# Editing a minibinder against a mycobacterial GbsR/MarR regulator

Our target was a GbsR/MarR family transcriptional regulator from Mycobacterium sp.

Target sequence: MGREDFRHAWAARAGNYFADTFGLAPITARLLAWLMICEPAEQSGSDLAAALGVSRASITSSLGLTQAARLVGRRSRPGDRTVYYVIDDGAWHSVLRRRITAMATFVEIADEAIDLLADDPSVRRIRDARDVFAWLGSLTDAPELQHPPKDSQK

Starting binder: SSSDSFPKRVLVDFLFDLLMVLAASAGDESEDAEAFRRAKELARNGTVEELKEFIEEVLRILRRRQ

A model of the two together, with the target as the first chain:
């Protein structure tokens, strides 16, 4: 198998893994996986549409969403009007923080049931899960889980 | 045999998210490989408490790299 064929096969497998494991939309997961393995590392919108086998309109929508989510970053080159895309420096922090946020939402849902059903046998099962989600949620302010600073020179 | 409990699954999923942050932090590749190996072991056979402990250990590694 040639290198380029391997990159595509790998991105498909890794993308499926990301979609299943991190709860990302399939096109978002595939875009992220491709940006991890592609050469060159910077890709134009046309490059990405070709690589993913999707329309230009579809890739434009995905790029808008992934930039807003801090998964994909934009790059410009001097003297070149083309916009290039890379994996965002904080992409994995963004994935992790999405999970932490989702966990905090579950804590609220769980607490509603615990309050209402107090003595019900199901409360123990709900509380067991809730306590894990709350423990993970308490990590939200950990400095090591914040997006890396863009300029970190000291 | 209850190793696949919902609380454990949540911790395992979070741990692998955290390991992706570790890998992206551009630290010691040998340390990263060991962390992934340990995580796979804990996903199969670890307790909730062991998973929490290891998550805290990975956070300590990340803090040191900052």
């Amino acid at each position: 198998m040639g290198r380029e064929d391997f990159r595509h096969a790998w991105a498909a497998r890794a993308g499926n893994y990301f979609a299943d494991t991190f709860g990302l939309a399939p096109i978002t997961a595939r875009l992220l996986a491709w940006l991890m393995i592609c050469e060159p590392a910077e890709q134009s919108g046309s490059d990405l549409a070709a690589a993913l086998g999707v329309s230009r309109a579809s890739i434009t929508s995905s790029l808008g969403l992934t930039q807003a989510a801090r998964l994909v970053g934009r790059r410009s080159r001097p003297g070149d009007r083309t916009v290039y895309y890379v994996i965002d420096d904080g992409a994995w922090h963004s994935v992790l923080r999405r999970r932490i946020t989702a966990m905090a939402t579950f804590v609220e849902i769980a607490d509603e049931a615990i309050d209402l059903l107090a003595d019900d046998p199901s409360v123990r099962r709900i509380r067991d899960a809730r306590d894990v989600f709350a423990w993970l949620g308490s990590l939200t302010d950990a400095p090591e889980l914040q997006h890396p600073p863009k300029d970190s020179q000291k | 045999s209850s190793s696949d409990s919902f609380p454990k699954r949540v911790l395992v999923d979070f741990l692998f998210d955290l390991l992706m942050v570790l890998a992206a932090s551009a630290g010691d590749e040998s340390e990263d490989a060991e962390a992934f190996r340990r995580a796979k072991e804990l996903a199969r056979n670890g307790t909730v408490e062991e998973l929490k402990e290891f998550i805290e250990e990975v956070l300590r590694i990340l803090r040191r790299r900052q």

Every structure and binding effect here came from computation, and none was measured.

## 1. L11V and M20V

We began with L11V and M20V, a pair predicted to be harmful. In the binder's first helix, Leu11 had rested against the target's Val132, Trp135 and Leu136, and Met20 against its Trp92. The mutant could not be placed reliably on the target. Valine may have been too short at either site, and we kept the starting design as the baseline.

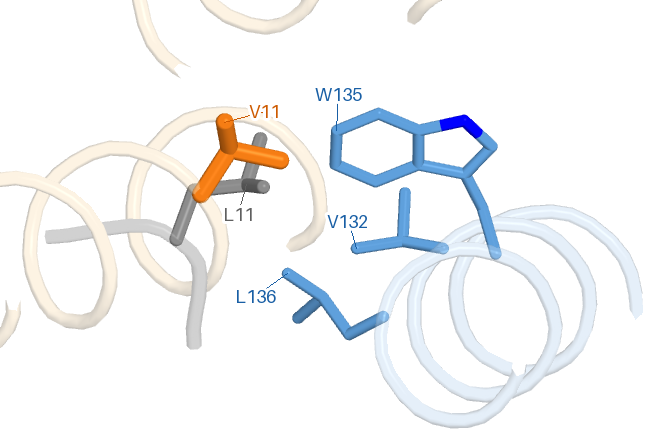
L11V beside the target's Val132, Trp135 and Leu136, with the old side chain gray, the new one orange and target residues blue. Each close-up shows one of several predicted models, with close polar atoms joined by dashes; the text counts only contacts that most of the models share.

## 2. F14D and Q66Y

F14D with Q66Y was predicted to be very harmful. Phe14 had sat among the target's Leu96, Arg99, Ile100, Met103, Leu136 and Leu139, while the terminal Gln66 touched its Glu144. No dependable bound structure emerged. I suspect the charge introduced into that greasy pocket, though the edits were not separated.

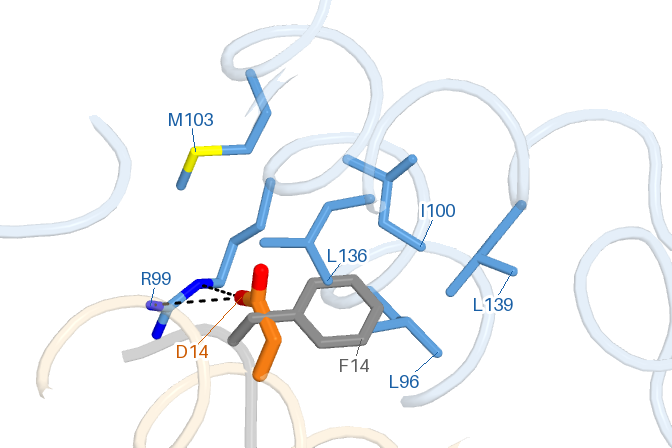
F14D with target Leu96, Arg99, Ile100, Met103, Leu136 and Leu139.

## 3. L15I and D17N

Next came L15I and D17N, together predicted to be helpful. Position 15 had no consistent target contact either way. Asn17 gave up aspartate's salt bridge to the target's Arg99 but still touched that residue, Phe22 and Leu96. The binder's Asp13 also reached target Thr21, and its Met20 reached Phe22. Perhaps a neutral amide suited these partly nonpolar surroundings. Both edits entered the baseline.

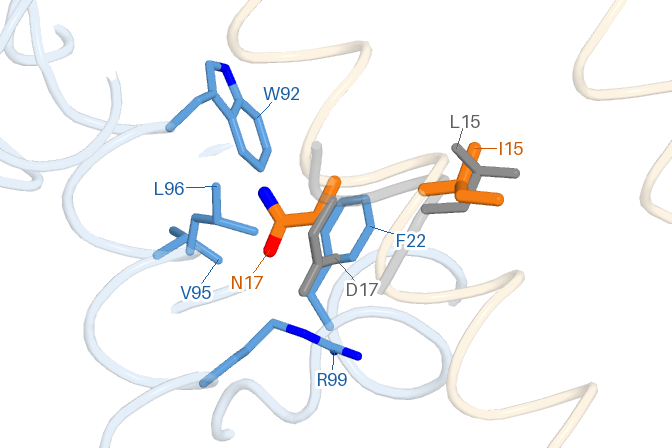
D17N and L15I with target Phe22, Trp92, Val95, Leu96 and Arg99.

## 4. S25T

S25T was predicted to be harmless, leaving things about level. Neither serine nor threonine engaged the target consistently, so the extra methyl group presumably had little to do. We kept serine.

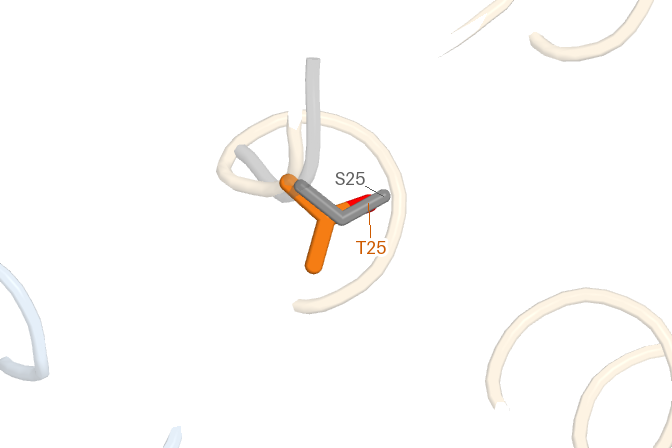
S25T, with no target residue near enough to draw.

## 5. P7L and E56L

The prediction for P7L with E56L was a helpful change. Leu7 retained proline's contacts with the target's Asp128 and Val132 and added Ala129. In the third helix, Leu56 lay against target Trp135, as glutamate had, plausibly making a better nonpolar partner for the ring. The binder's Asn17 gained a hydrogen bond to the target's Leu96 backbone, although Phe6, Val10 and Val21 gave up some contact. This mutant became the baseline.

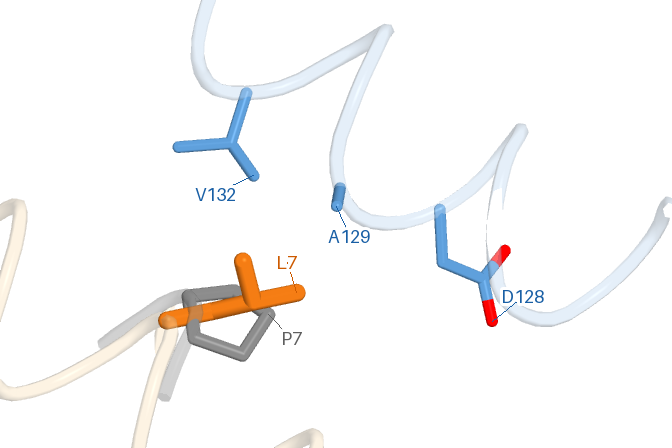
P7L with target Asp128, Ala129 and Val132.

## 6. L7F and N17W

Combining L7F and N17W was predicted to be strongly harmful. The binder shifted, and Phe7 left the target's Asp128 and Ala129, touching Asp131 and Val132. Trp17 kept asparagine's neighbors but lost the hydrogen bonds it had been making to the target backbone at Trp92 and Leu96. Either large ring may have crowded the interface.

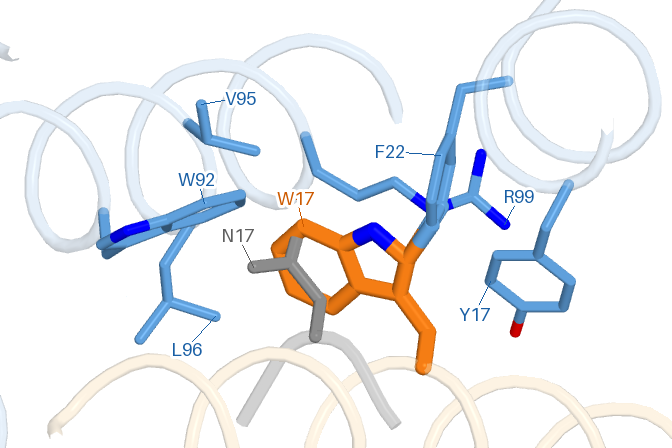
N17W with target Tyr17, Phe22, Trp92, Val95, Leu96 and Arg99.

## 7. N17E

On its own, N17E was predicted to be very harmful. Glutamate restored the salt bridge to the target's Arg99, but it lost the Leu96 contact and the backbone hydrogen bonds. Asparagine's amide can donate hydrogen bonds, and a carboxylate cannot. I infer that those bonds mattered more here than pairing charges.

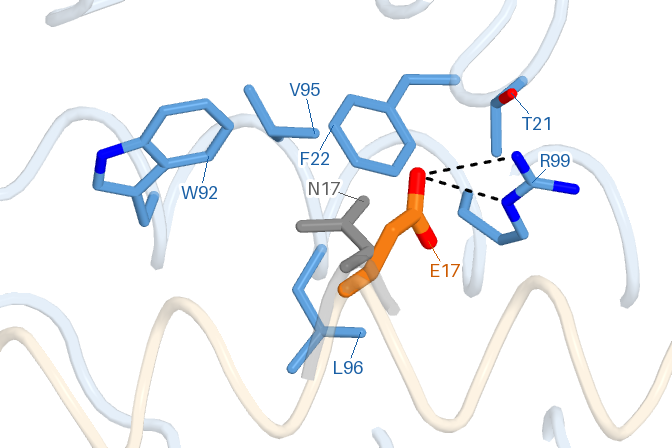
N17E with target Thr21, Phe22, Trp92, Val95, Leu96 and Arg99.

## 8. M20D and L59K

M20D and L59K together were predicted to do great harm. In the baseline, Met20 nestled among the target's Phe18, Phe22, Met36 and Trp92, and Leu59 met its Leu139, Glu144 and Leu145. The mutant's placement was too uncertain to read. Both edits put charge on largely nonpolar patches, so either could have been responsible.

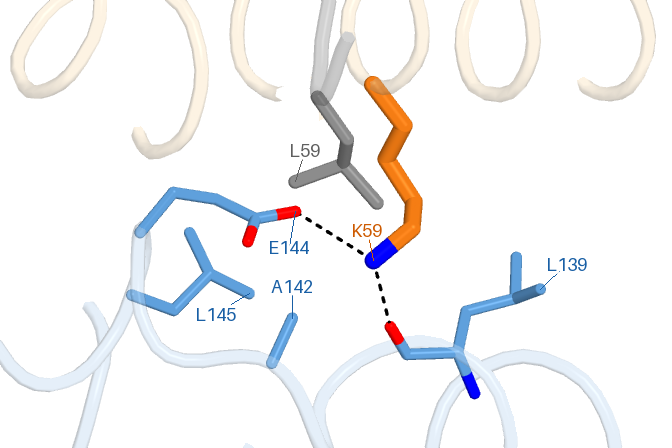
L59K with target Leu139, Ala142, Glu144 and Leu145.

## 9. R9S and K52R

We then came to R9S with K52R, which was predicted to be harmful. Ser9 lost arginine's salt bridge to the target's Asp20 and found no lasting replacement. Arg52 stayed against target Trp135, like lysine. The missing bridge was the visible difference, though I cannot clear Arg52.

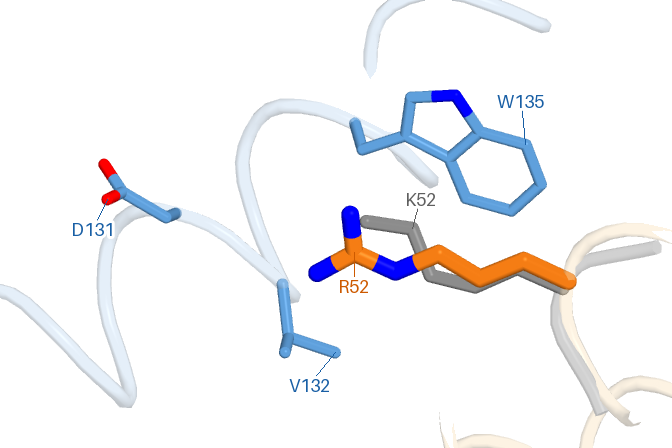
K52R with target Asp131, Val132 and Trp135.

## 10. D13Q and N17V

For D13Q plus N17V, the predicted effect was harmful. Gln13 touched the target's Thr21 just as aspartate had. Val17 remained beside target Phe22, Val95 and Leu96, but lost Arg99 and the backbone hydrogen bonds. That fitted the idea that nonpolar contact alone was insufficient at position 17, although Gln13 may have contributed.

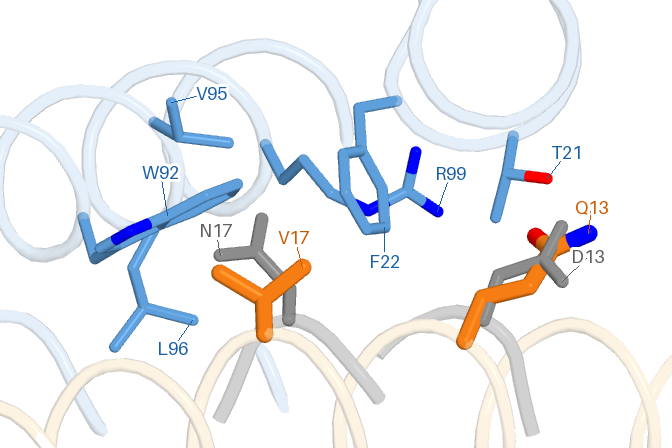
N17V and D13Q with target Thr21, Phe22, Trp92, Val95, Leu96 and Arg99.

## 11. V21I

V21I was predicted to be harmless, with no real gain. Isoleucine kept valine's contacts with the target's Trp92 and His93 and reached Leu96, while the binder's Asn17 lost touch with Arg99. There seemed to be room for the extra carbon but little reward, and valine stayed.

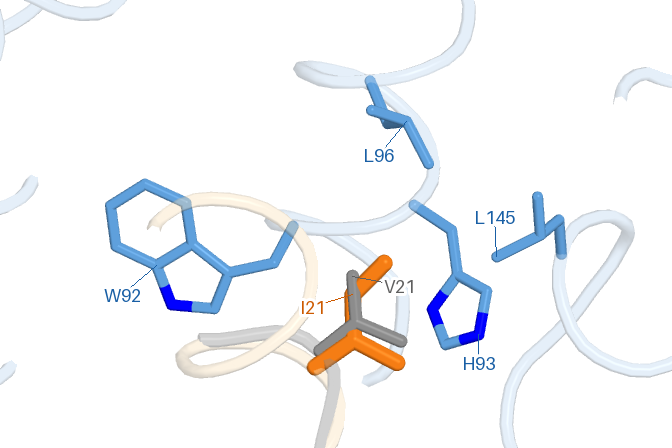
V21I with target Trp92, His93, Leu96 and Leu145.

## 12. K52Y

The single edit K52Y was predicted to be harmful. Tyrosine leaned on the target's Trp135 as lysine had, so the local contacts did not explain the result. Farther away, the binder's Phe14 reached target Met103 and its Val21 reached Leu96, but Asn17 traded its backbone hydrogen bonds for one to Arg99. A subtle reseating may have been the cost.

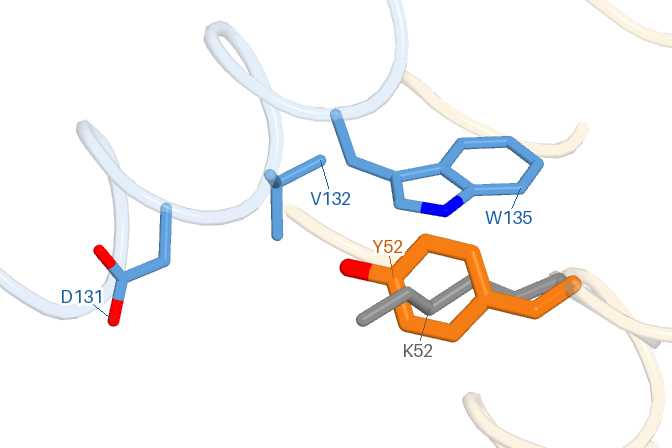
K52Y with target Asp131, Val132 and Trp135.

## 13. M20R and Q66Y

Pairing M20R with Q66Y was predicted to be severely harmful. Arg20 held on to the target's Phe22 and Trp92 but lost Phe18 and Met36. Tyr66 extended beyond target Glu144 to Pro143, His147 and Pro149, hydrogen bonding to the His147 backbone. Meanwhile, binder Asn17 lost its bond to Trp92, and Arg63 no longer lay against Glu144. New contacts at the tail apparently could not offset these losses.

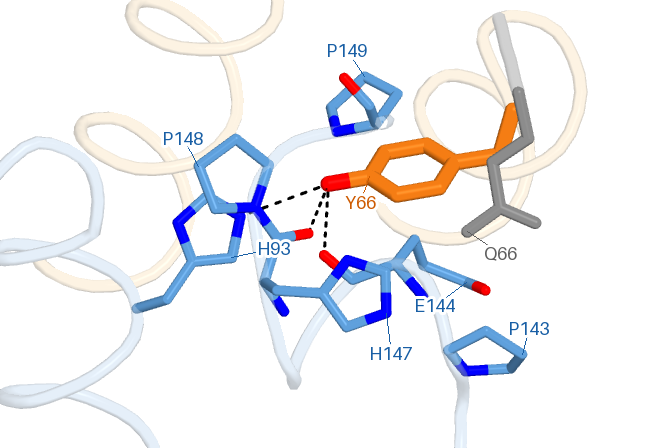
Q66Y with target His93, Pro143, Glu144, His147, Pro148 and Pro149.

## 14. S3L

S3L alone was predicted to be helpful. Serine had made no regular contact, whereas leucine reached the target's Arg125, probably settling along the nonpolar stretch of its side chain. The binder's Leu7 let go of target Asp128, evidently an affordable loss. Leu3 joined the baseline.

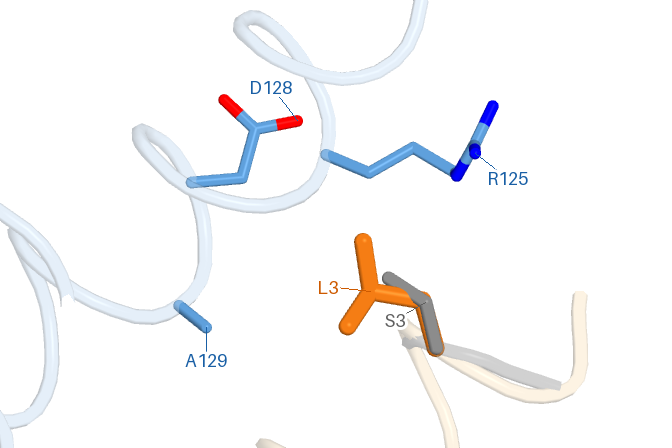
S3L with target Arg125, Asp128 and Ala129.

## 15. V10T and M20K

With V10T and M20K, the prediction was for a very harmful change. Thr10 still met the target's Phe133, now bringing a hydroxyl to a nonpolar site. Lys20 kept only Trp92 from methionine's pocket, and the binder's Asp13 lost target Thr21. Charge again seemed a poor match for that pocket, though threonine may have shared the blame.

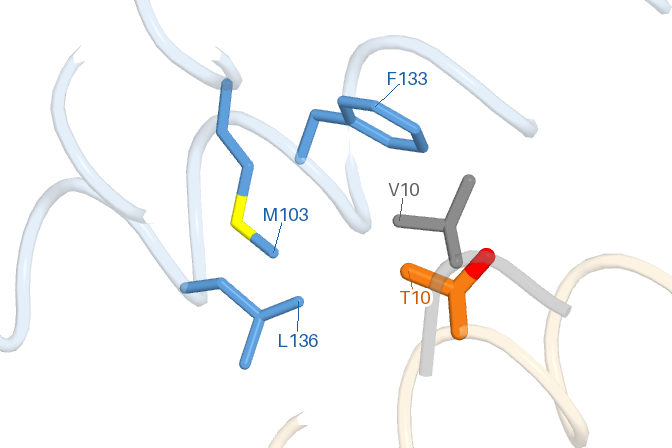
V10T with target Met103, Phe133 and Leu136.

## 16. F6N and K52E

F6N with K52E was predicted to be highly harmful. Asn6 lost phenylalanine's contact with the target's Phe133, while Glu52 remained against Trp135. The binder's Asn17 also lost target Val95 and its backbone hydrogen bonds. Removing an aromatic partner, reversing a charge, or both may have unsettled the binder.

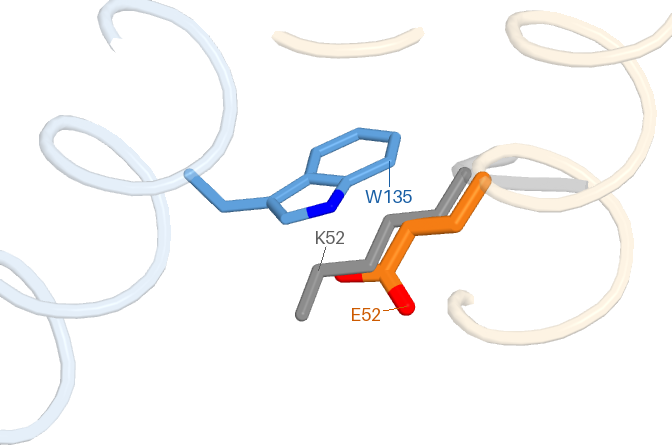
K52E with target Trp135.

## What this target wanted

The best design was mutant 14, carrying S3L, P7L, L15I, D17N and E56L. Its interface was modelled with confidence, and it was predicted to be far better than the start.

Final binder: SSLDSFLKRVLVDFIFNLLMVLAASAGDESEDAEAFRRAKELARNGTVEELKEFILEVLRILRRRQ

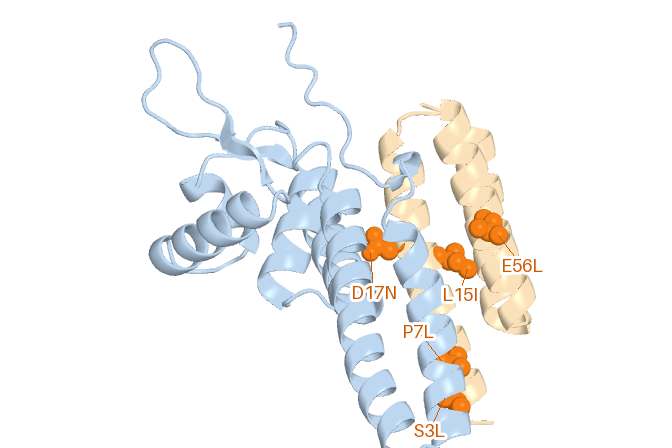
The whole final complex, with the target pale blue, the binder pale orange and side chains differing from the start as orange spheres.

The predictions favored a nonpolar face along the binder's first helix. Leu3 met target Arg125, Phe6 and Val10 covered Phe133, and Leu7 and Leu11 flanked Val132. Phe14 filled the pocket around target Leu96 and Leu136, while the flexible Met20 fitted among Phe18, Phe22, Met36 and Trp92. Binder position 21 accepted valine or isoleucine.

Within that face, position 17 did best with a small neutral amide that could hydrogen bond to the target backbone. On the third helix, the predictions favored keeping Lys52, Ile55 and Leu56 against target Trp135, Leu59 against Leu139 and Leu145, and Arg63 paired with Glu144.

They disfavored glutamate at binder position 17 and tyrosine at 52. With less certainty, because those edits came in pairs, they also argued against charge at 14, 20 or 59, large rings at 7 or 17, and smaller side chains at 6, 9 or 11.